# Mutating a nanobody against endoribonuclease YbeY

The target is endoribonuclease YbeY from Sphingomonadaceae.

Target sequence: MIDVAVTIDPCWEGEGDWQTSLTKAVEATLDASPFRFWLTLPATAEVAIQLTDDREVQLLNATWRGKDRPTNVLSFPQLEREEVMNGAPMPLVETLFGDIVLAWETCAREASEKSVSIRAHAIHLVVHGTLHLLGYDHQTEQDAEAMEGLEKQVMESLGFADPYTLEGAN

Starting nanobody, numbered sequentially along the chain: EVQLVESGGGQVETGGSLRLSCQASGSTGGLKAAAWFRQRPGKEREFVATIEVGNGLLTYGSSVKGRFTISRDNAKSTVYLQMNSLKPEDTAVYYCYADFGDELSWGQGTQVTVSS

Predicted complex (target, then binder):
Amino acid sequence: MIDVAVTIDPCWEGEGDWQTSLTKAVEATLDASPFRFWLTLPATAEVAIQLTDDREVQLLNATWRGKDRPTNVLSFPQLEREEVMNGAPMPLVETLFGDIVLAWETCAREASEKSVSIRAHAIHLVVHGTLHLLGYDHQTEQDAEAMEGLEKQVMESLGFADPYTLEGAN
Amino acid sequence: EVQLVESGGGQVETGGSLRLSCQASGSTGGLKAAAWFRQRPGKEREFVATIEVGNGLLTYGSSVKGRFTISRDNAKSTVYLQMNSLKPEDTAVYYCYADFGDELSWGQGTQVTVSS
Repeated sequence: MIDVAVTIDPCWEGEGDWQTSLTKAVEATLDASPFRFWLTLPATAEVAIQLTDDREVQLLNATWRGKDRPTNVLSFPQLEREEVMNGAPMPLVETLFGDIVLAWETCAREASEKSVSIRAHAIHLVVHGTLHLLGYDHQTEQDAEAMEGLEKQVMESLGFADPYTLEGAN
Repeated sequence: EVQLVESGGGQVETGGSLRLSCQASGSTGGLKAAAWFRQRPGKEREFVATIEVGNGLLTYGSSVKGRFTISRDNAKSTVYLQMNSLKPEDTAVYYCYADFGDELSWGQGTQVTVSS
């Protein structure tokens, strides 16, 4: 089972129900991956999502990544991919996959630039961040294609357009 | 209902090789992913290798990387684990796992014994 803990700063509250939407996004991401078995295990794994602002994200980026600037999303995996795959149930012990943190101002600007809703954009970034928590990366072109292919599949299953179509058109 | 049947286990000397097969039977959807796990004596089940079908991504456990190779033959509905340079610590029951979308399936396991 997956427990998605969402913390919502006031700047995000005008956009409707985030807890349900982001829980579905995390579950759909696992469902599309070889880690799908986590959805049916009696043991619980947790994903923590923080919907916050550029200032908080900039502070975290400076503290943990050495980059003193905001970004749209930060992901903090607590497990290596092998550890996620080992998924052996640990009864009575919750497993933390990690944290995903989104910045309102950067996300809102990007959604406007891409002509998509902030909700669609935020859901895509949570799917992207969840894949990072599962040990996906995009350091090589092959790894980037694999990760983006999963993101497209998940977004389509949630009823959203391909998040990379406009970027590929250029 | 899908059933997975492992084969190819047995006894082999250190430095030897074995090839495990996992064949799906029954009515199957398209394979989305497959994996091998093992349970060494006195230890919990651990990940060995996985293949993601749609993107071709292969992932290996750190203890087997460079020695083991996962592959599949879609026409035969079979997933393989080629195990080379076998060590006594590779002695385990090996299980296959397959995800067919609407159904997740585990095999019964096959014993691999590596003698020194």

Every structure and binding verdict here comes from computation rather than experiment.

## 1. D99S and L104A

Binding under D99S and L104A, both in CDR3, is predicted to be impaired. The pair removes a negative charge and trims a hydrophobic side chain, but neither this candidate nor the starting design docks reliably, so contacts cannot explain the loss. The starting design remains the incumbent.

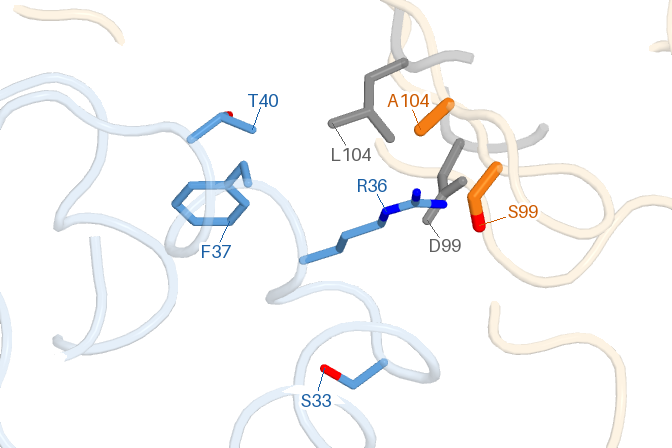
D99S and L104A with target Ser33, Arg36, Phe37 and Thr40, showing old side chains in gray, new ones in orange and target residues in blue. Dashes in these pictures mark polar contacts in a single prediction; the text follows the consensus of the predictions, so the two can differ.

## 2. L57Q

The binder bearing L57Q in CDR2 is expected to hold the target less well than the incumbent. A polar amide replaces a hydrocarbon side chain, again with no trustworthy pose to interpret. Leu57 stays.

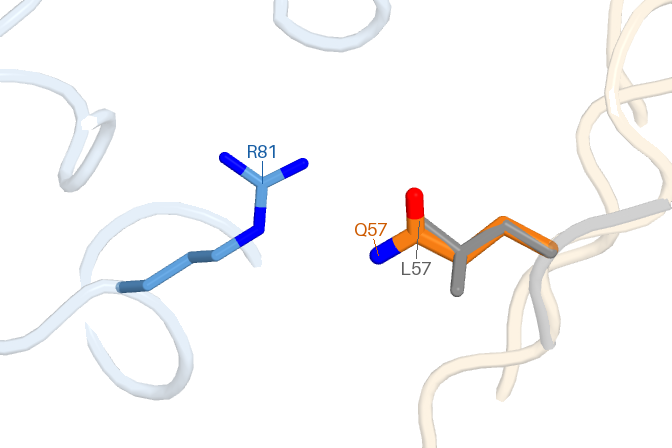
L57Q with target Arg81, the old binder superposed on the new pose.

## 3. D102E

Per the model, D102E in CDR3 probably enhances recognition. The complex now settles into a credible pose, with Glu102 just grazing the target's Arg36. Glutamate keeps the charge and reaches farther, though so faint a contact hardly explains the gain. This candidate becomes the incumbent.

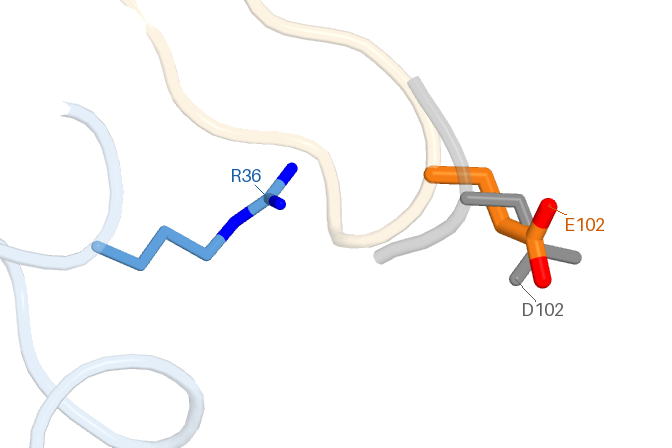
D102E with target Arg36.

## 4. A33F

Predicted binding improves with A33F in CDR1. Alanine reached only the target's Pro34, whereas the phenyl ring lies against its Ala32, Ser33, Pro34 and Arg36, where a short loop meets helical segments. The binder's Thr50 now also meets target Pro34 and Met85, and its Tyr97 gains a hydrogen bond to the backbone of target Phe37, although Asp99 stops packing against Arg36. The ring seems to fill spare room and seat its neighbours, and it is carried forward.

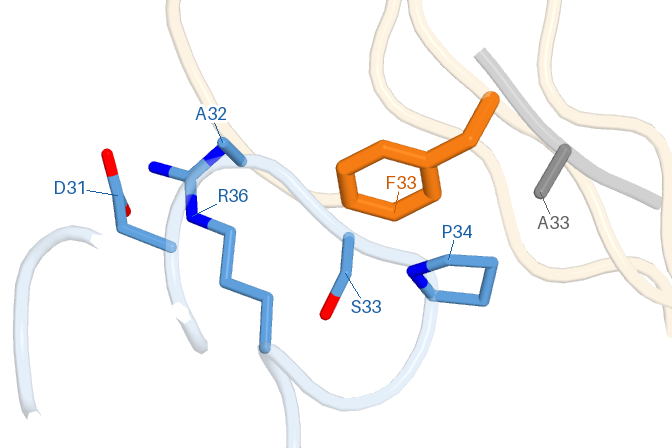
A33F with target Asp31, Ala32, Ser33, Pro34 and Arg36.

## 5. L57R

The binder bearing L57R is predicted to stick far worse than the incumbent. Leu57 rests against the target's loop residue Tyr136, and with arginine the binder no longer docks convincingly. Since glutamine also fared poorly, I suspect this position needs a nonpolar surface against the tyrosine.

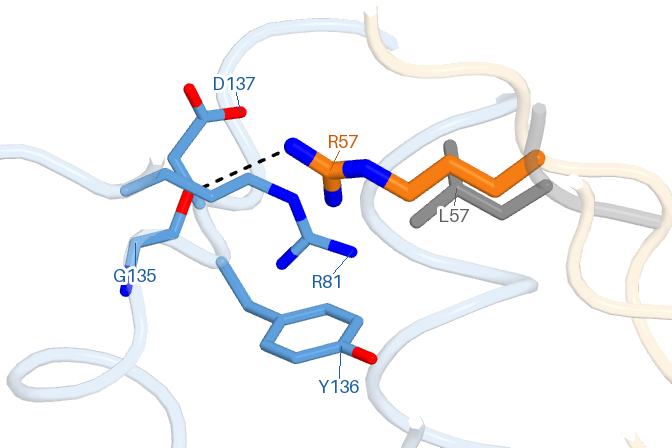
L57R with target Arg81, Gly135, Tyr136 and Asp137.

## 6. N55W and T59I

In the model, N55W and T59I together probably impair recognition severely. In the incumbent's CDR2, Asn55 touches target Ala146 and hydrogen-bonds to its backbone, while Thr59 both leans on and hydrogen-bonds to target Arg81. The mutations trade these small polar groups for hydrophobic bulk, and the pose becomes unreliable. Either could be responsible, and neither is kept.

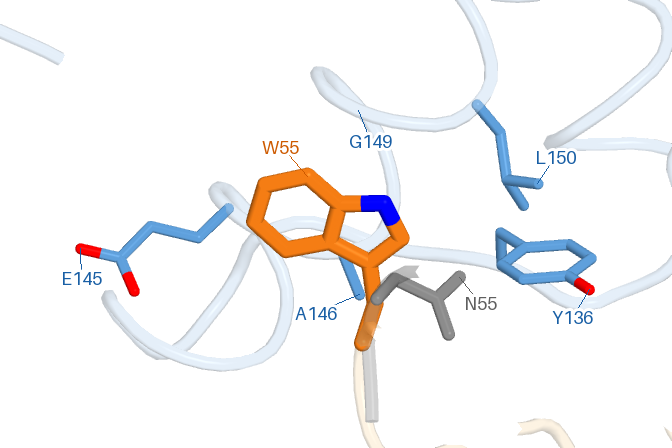
N55W with target Tyr136, Glu145, Ala146, Gly149 and Leu150.

## 7. Y97K

Binding under Y97K in CDR3 is computed to be weaker. Tyr97 lies against the target's Pro34 and Phe37 and hydrogen-bonds to their backbone, whereas lysine only brushes Phe37. The binder's Phe33 also loses target Arg36, and its Thr50 loses Pro34. A flexible, charged chain appears a poor substitute for a ring that presents a hydroxyl.

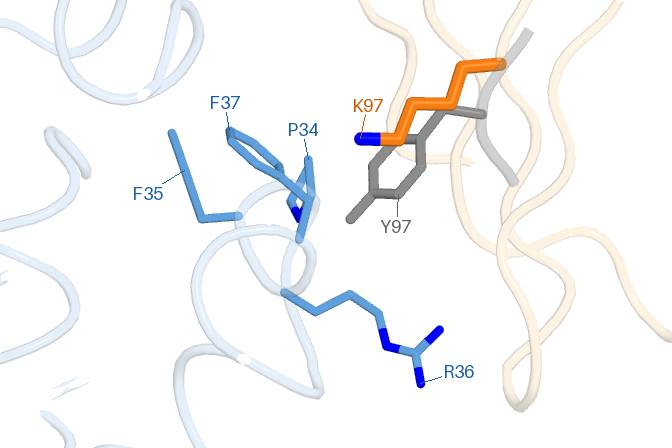
Y97K with target Pro34, Phe35, Arg36 and Phe37.

## 8. E52L

The candidate with E52L in CDR2 is predicted to bind far less well than the incumbent. Glu52 forms a salt bridge with target Arg81, hydrogen-bonds to Tyr136, and sits against both that tyrosine and Pro34. Leucine has similar bulk but can make neither polar interaction, which is the likely reason no dependable pose survives. Glu52 is retained.

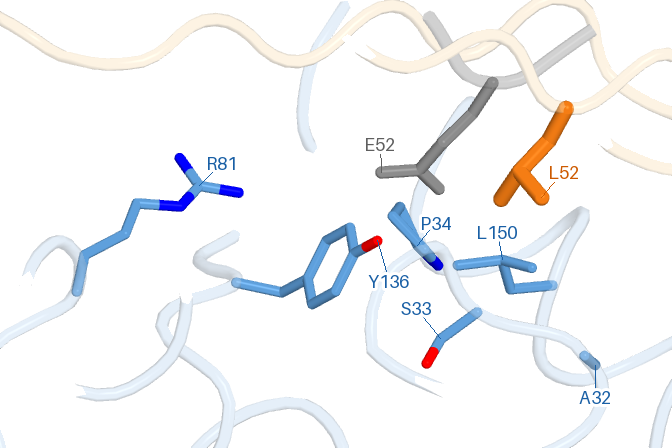
E52L with target Ala32, Ser33, Pro34, Arg81, Tyr136 and Leu150.

## 9. Y97I

Per the model, Y97I probably weakens recognition. Isoleucine keeps no consistent contact with the target, giving up the tyrosine's packing and hydrogen bonds at Pro34 and Phe37, and the binder's Phe33 slips off target Ala32. Hydrophobicity alone does not seem enough without the tyrosine's reach and hydroxyl.

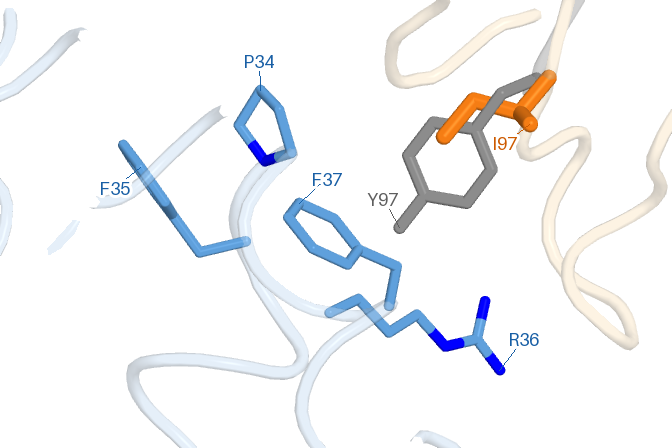
Y97I with target Pro34, Phe35, Arg36 and Phe37.

## 10. F33H

Predicted binding declines under F33H. The smaller, more polar ring keeps the target's Ser33 and Pro34 but misses Ala32 and Arg36. The binder's Thr50 comes away from target Pro34 and Met85, and its Tyr97 loses the hydrogen bond to target Phe37. These are the supporting contacts that arrived with phenylalanine, suggesting that they depend on its fit.

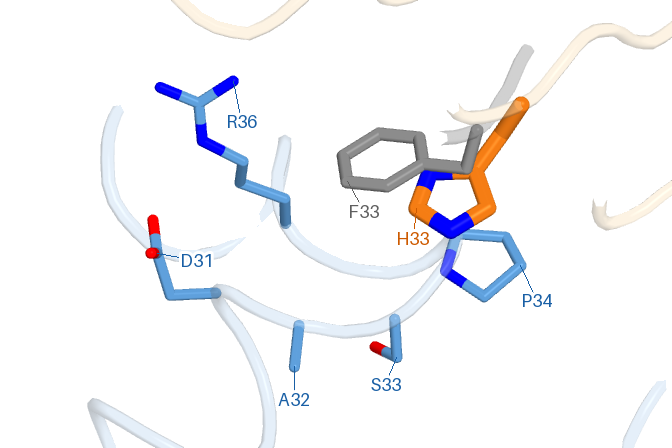
F33H with target Asp31, Ala32, Ser33, Pro34 and Arg36.

## 11. N55F

The binder bearing N55F is expected to bind less well than the incumbent. Phenylalanine still touches target Ala146 but cannot make the asparagine's backbone hydrogen bond. Farther away, the binder's Phe33 loses target Ala32 and its Thr50 loses Pro34. As tryptophan here also belonged to a poorer candidate, a bulky ring against this helix may nudge the binder out of place.

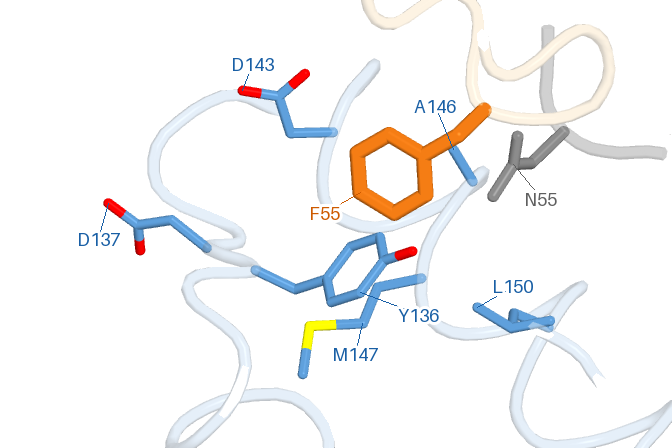
N55F with target Tyr136, Asp137, Asp143, Ala146, Met147 and Leu150.

## 12. F33Y

According to the model, F33Y probably impairs recognition. Tyrosine adds hydrogen bonds to the backbone of target Ala32 and Ser33 and still covers them and Pro34, but it gives up Arg36. The same Thr50 and Tyr97 contacts vanish as with histidine. My reading is that accommodating the hydroxyl shifts the ring, costing more than the new bonds return. Phe33 stays.

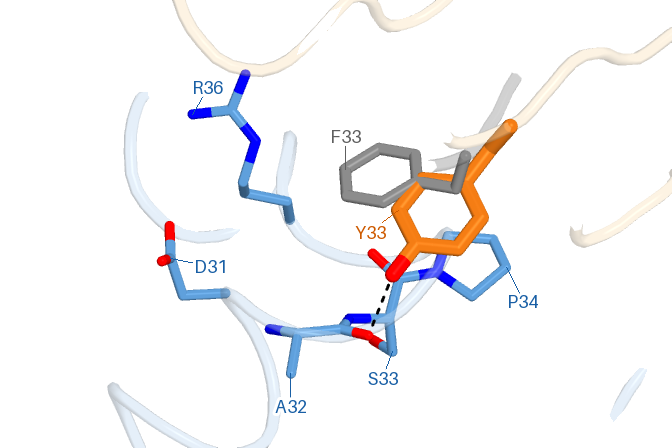
F33Y with target Asp31, Ala32, Ser33, Pro34 and Arg36.

## 13. K32R

Binding under K32R in CDR1 is predicted to be greatly improved. Lysine only skimmed the target's Asp31 and Gln153, while arginine forms a salt bridge with Asp31 and hydrogen-bonds to its backbone. The binder's Asp99 returns to target Arg36, though its Thr59 loses the hydrogen bond to Arg81. The broad guanidinium group can engage side chain and backbone together, which apparently outweighs having the positive Arg36 close by. This is the new incumbent.

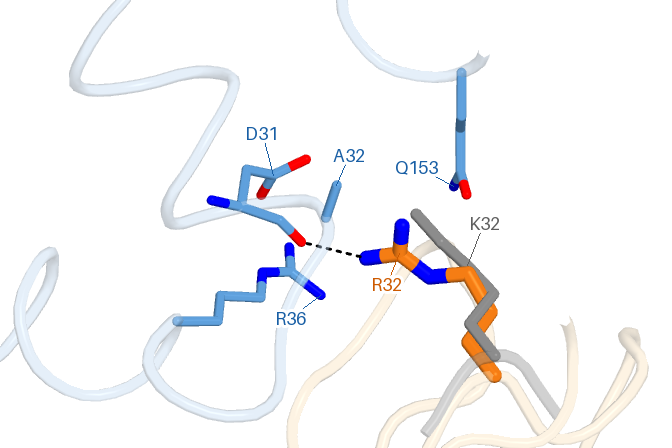
K32R with target Asp31, Ala32, Arg36 and Gln153.

## 14. F33L

The binder bearing F33L is predicted to stick much more poorly than the incumbent. The phenyl ring's spread from target Ala32 to Arg36 gives way to an uncertain pose, even with the binder's Arg32 present. Leucine is hydrophobic but branched and shorter, so a broad, flat face seems to matter here.

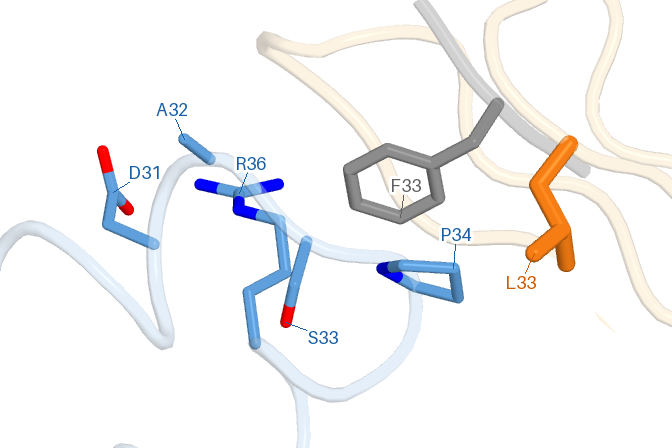
F33L with target Asp31, Ala32, Ser33, Pro34 and Arg36.

## 15. E102N and E103Q

Per the model, E102N and E103Q in CDR3 probably enhance recognition. Both glutamates made only glancing contact with target Arg36. Gln103 does likewise, but Asn102 hydrogen-bonds to the arginine through its own backbone, while the binder's Asp99 ceases to pack there. Removing acids near an arginine may seem an odd way to gain, but neither was closely paired with it, and the neutral loop may sit better. The two effects cannot be separated, and both mutations enter the incumbent.

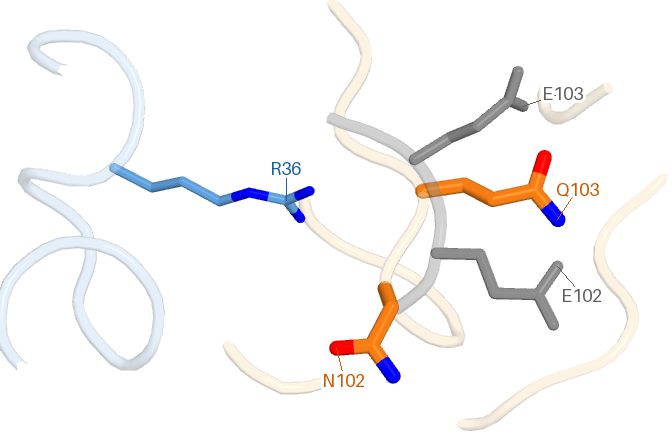
E102N and E103Q with target Arg36.

## 16. F33A

Computed binding falls sharply under F33A, a return to the starting residue. Alanine touches only target Pro34, the binder's Thr50 leaves Pro34 and Met85, and its Tyr97 loses the hydrogen bond to Pro34. Hydrogen bonds appear from Thr59 to target Arg81 and from the Gly101 backbone to target Arg36, but evidently do not make up for the missing ring.

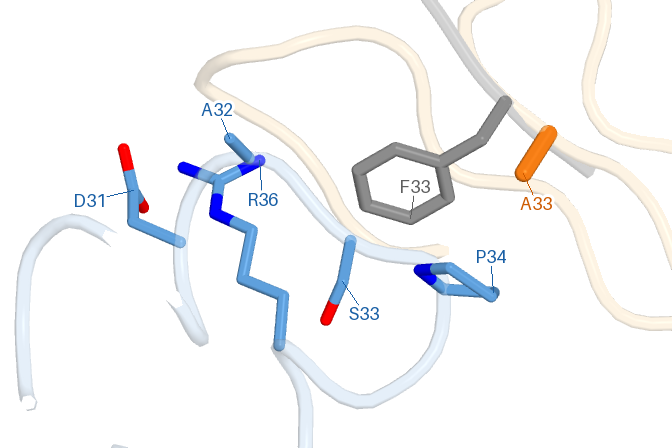
F33A with target Asp31, Ala32, Ser33, Pro34 and Arg36.

## 17. L104M

The candidate with L104M is predicted to bind far worse than the incumbent. Leucine rests on target Arg36, and the longer methionine extends to the target's Phe37 and Thr40 as well. The Thr59 and Gly101 hydrogen bonds appear again, but the binder's Phe33 loses target Ala32, Tyr97 stops packing on Pro34, and Asn102 loses its bond to Arg36. The extra reach may displace more valuable contacts, so Leu104 stays.

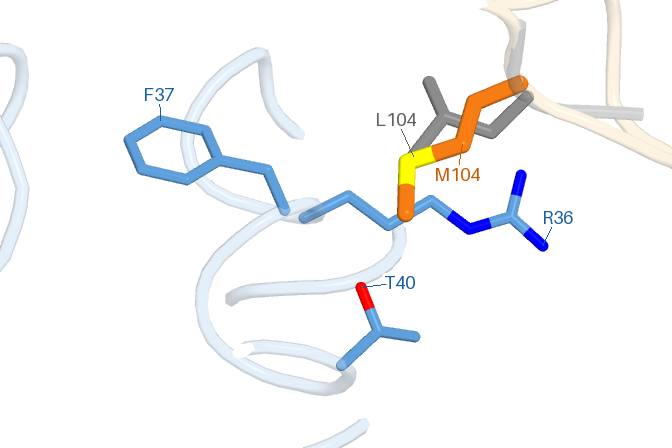
L104M with target Arg36, Phe37 and Thr40.

## 18. T59S and Y97S

In the model, T59S and Y97S together probably impair recognition. Ser59 hydrogen-bonds to target Arg81 where threonine packed against it. Ser97 has no lasting contact with the target's Pro34 or Phe37, although the binder's Leu104 now reaches the latter. Earlier replacements at position 97 make the lost tyrosine the likelier cause, but this pair cannot establish that. The incumbent stands.

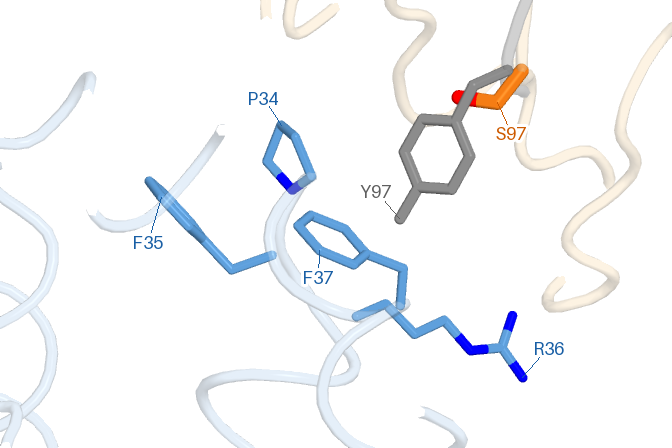
Y97S with target Pro34, Phe35, Arg36 and Phe37.

## The final design

The best design is candidate 15, which carries K32R, A33F, D102N and E103Q relative to the start. It is predicted to bind far better than the starting nanobody, with a confidently modelled interface.

Final sequence: EVQLVESGGGQVETGGSLRLSCQASGSTGGLRFAAWFRQRPGKEREFVATIEVGNGLLTYGSSVKGRFTISRDNAKSTVYLQMNSLKPEDTAVYYCYADFGNQLSWGQGTQVTVSS

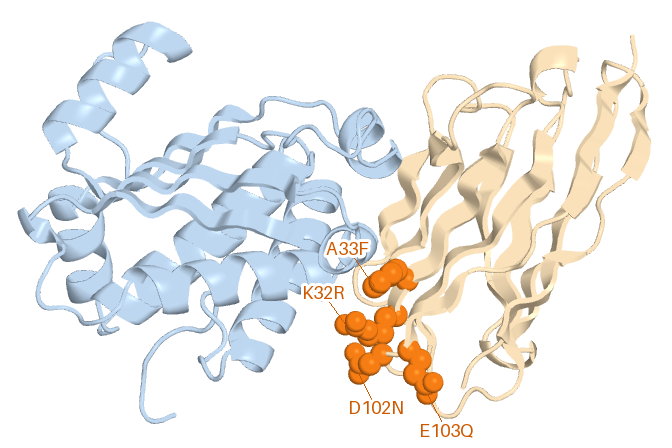
The final complex, with the target in pale blue, the binder in pale orange and side chains that differ from the start as orange spheres.

## What this target wants

The predictions favor a binder built around the target's stretch from Asp31 to Phe37. Binder position 32 does best with arginine, paired with target Asp31. Position 33 calls for the flat, nonpolar ring of phenylalanine over target Pro34 and its neighbours, with alanine, leucine, histidine and tyrosine all faring worse. Position 97 favors tyrosine, which combines packing with hydrogen bonds to the target backbone.

Around target Arg36, the model prefers the neutral pair Asn102 and Gln103 to glutamates, and leucine to methionine at 104, while Asp99 supplies a salt bridge. In CDR2 it favors an acid at 52 to link target Arg81 and Tyr136, leucine at 57 against Tyr136, and compact asparagine at 55 beside Ala146. The binder's Thr50 meets target Pro34 and Met85, and its Thr59 meets Arg81. Its framework residues Phe37, Phe47 and Ser62, never mutated here, cover the target helix bearing Glu82, Met85 and Asn86.

The predictions argue against stripping the charge from position 52, putting a polar or charged group at 57, placing a bulky ring at 55, or accepting new contacts that unseat Phe33 and Tyr97.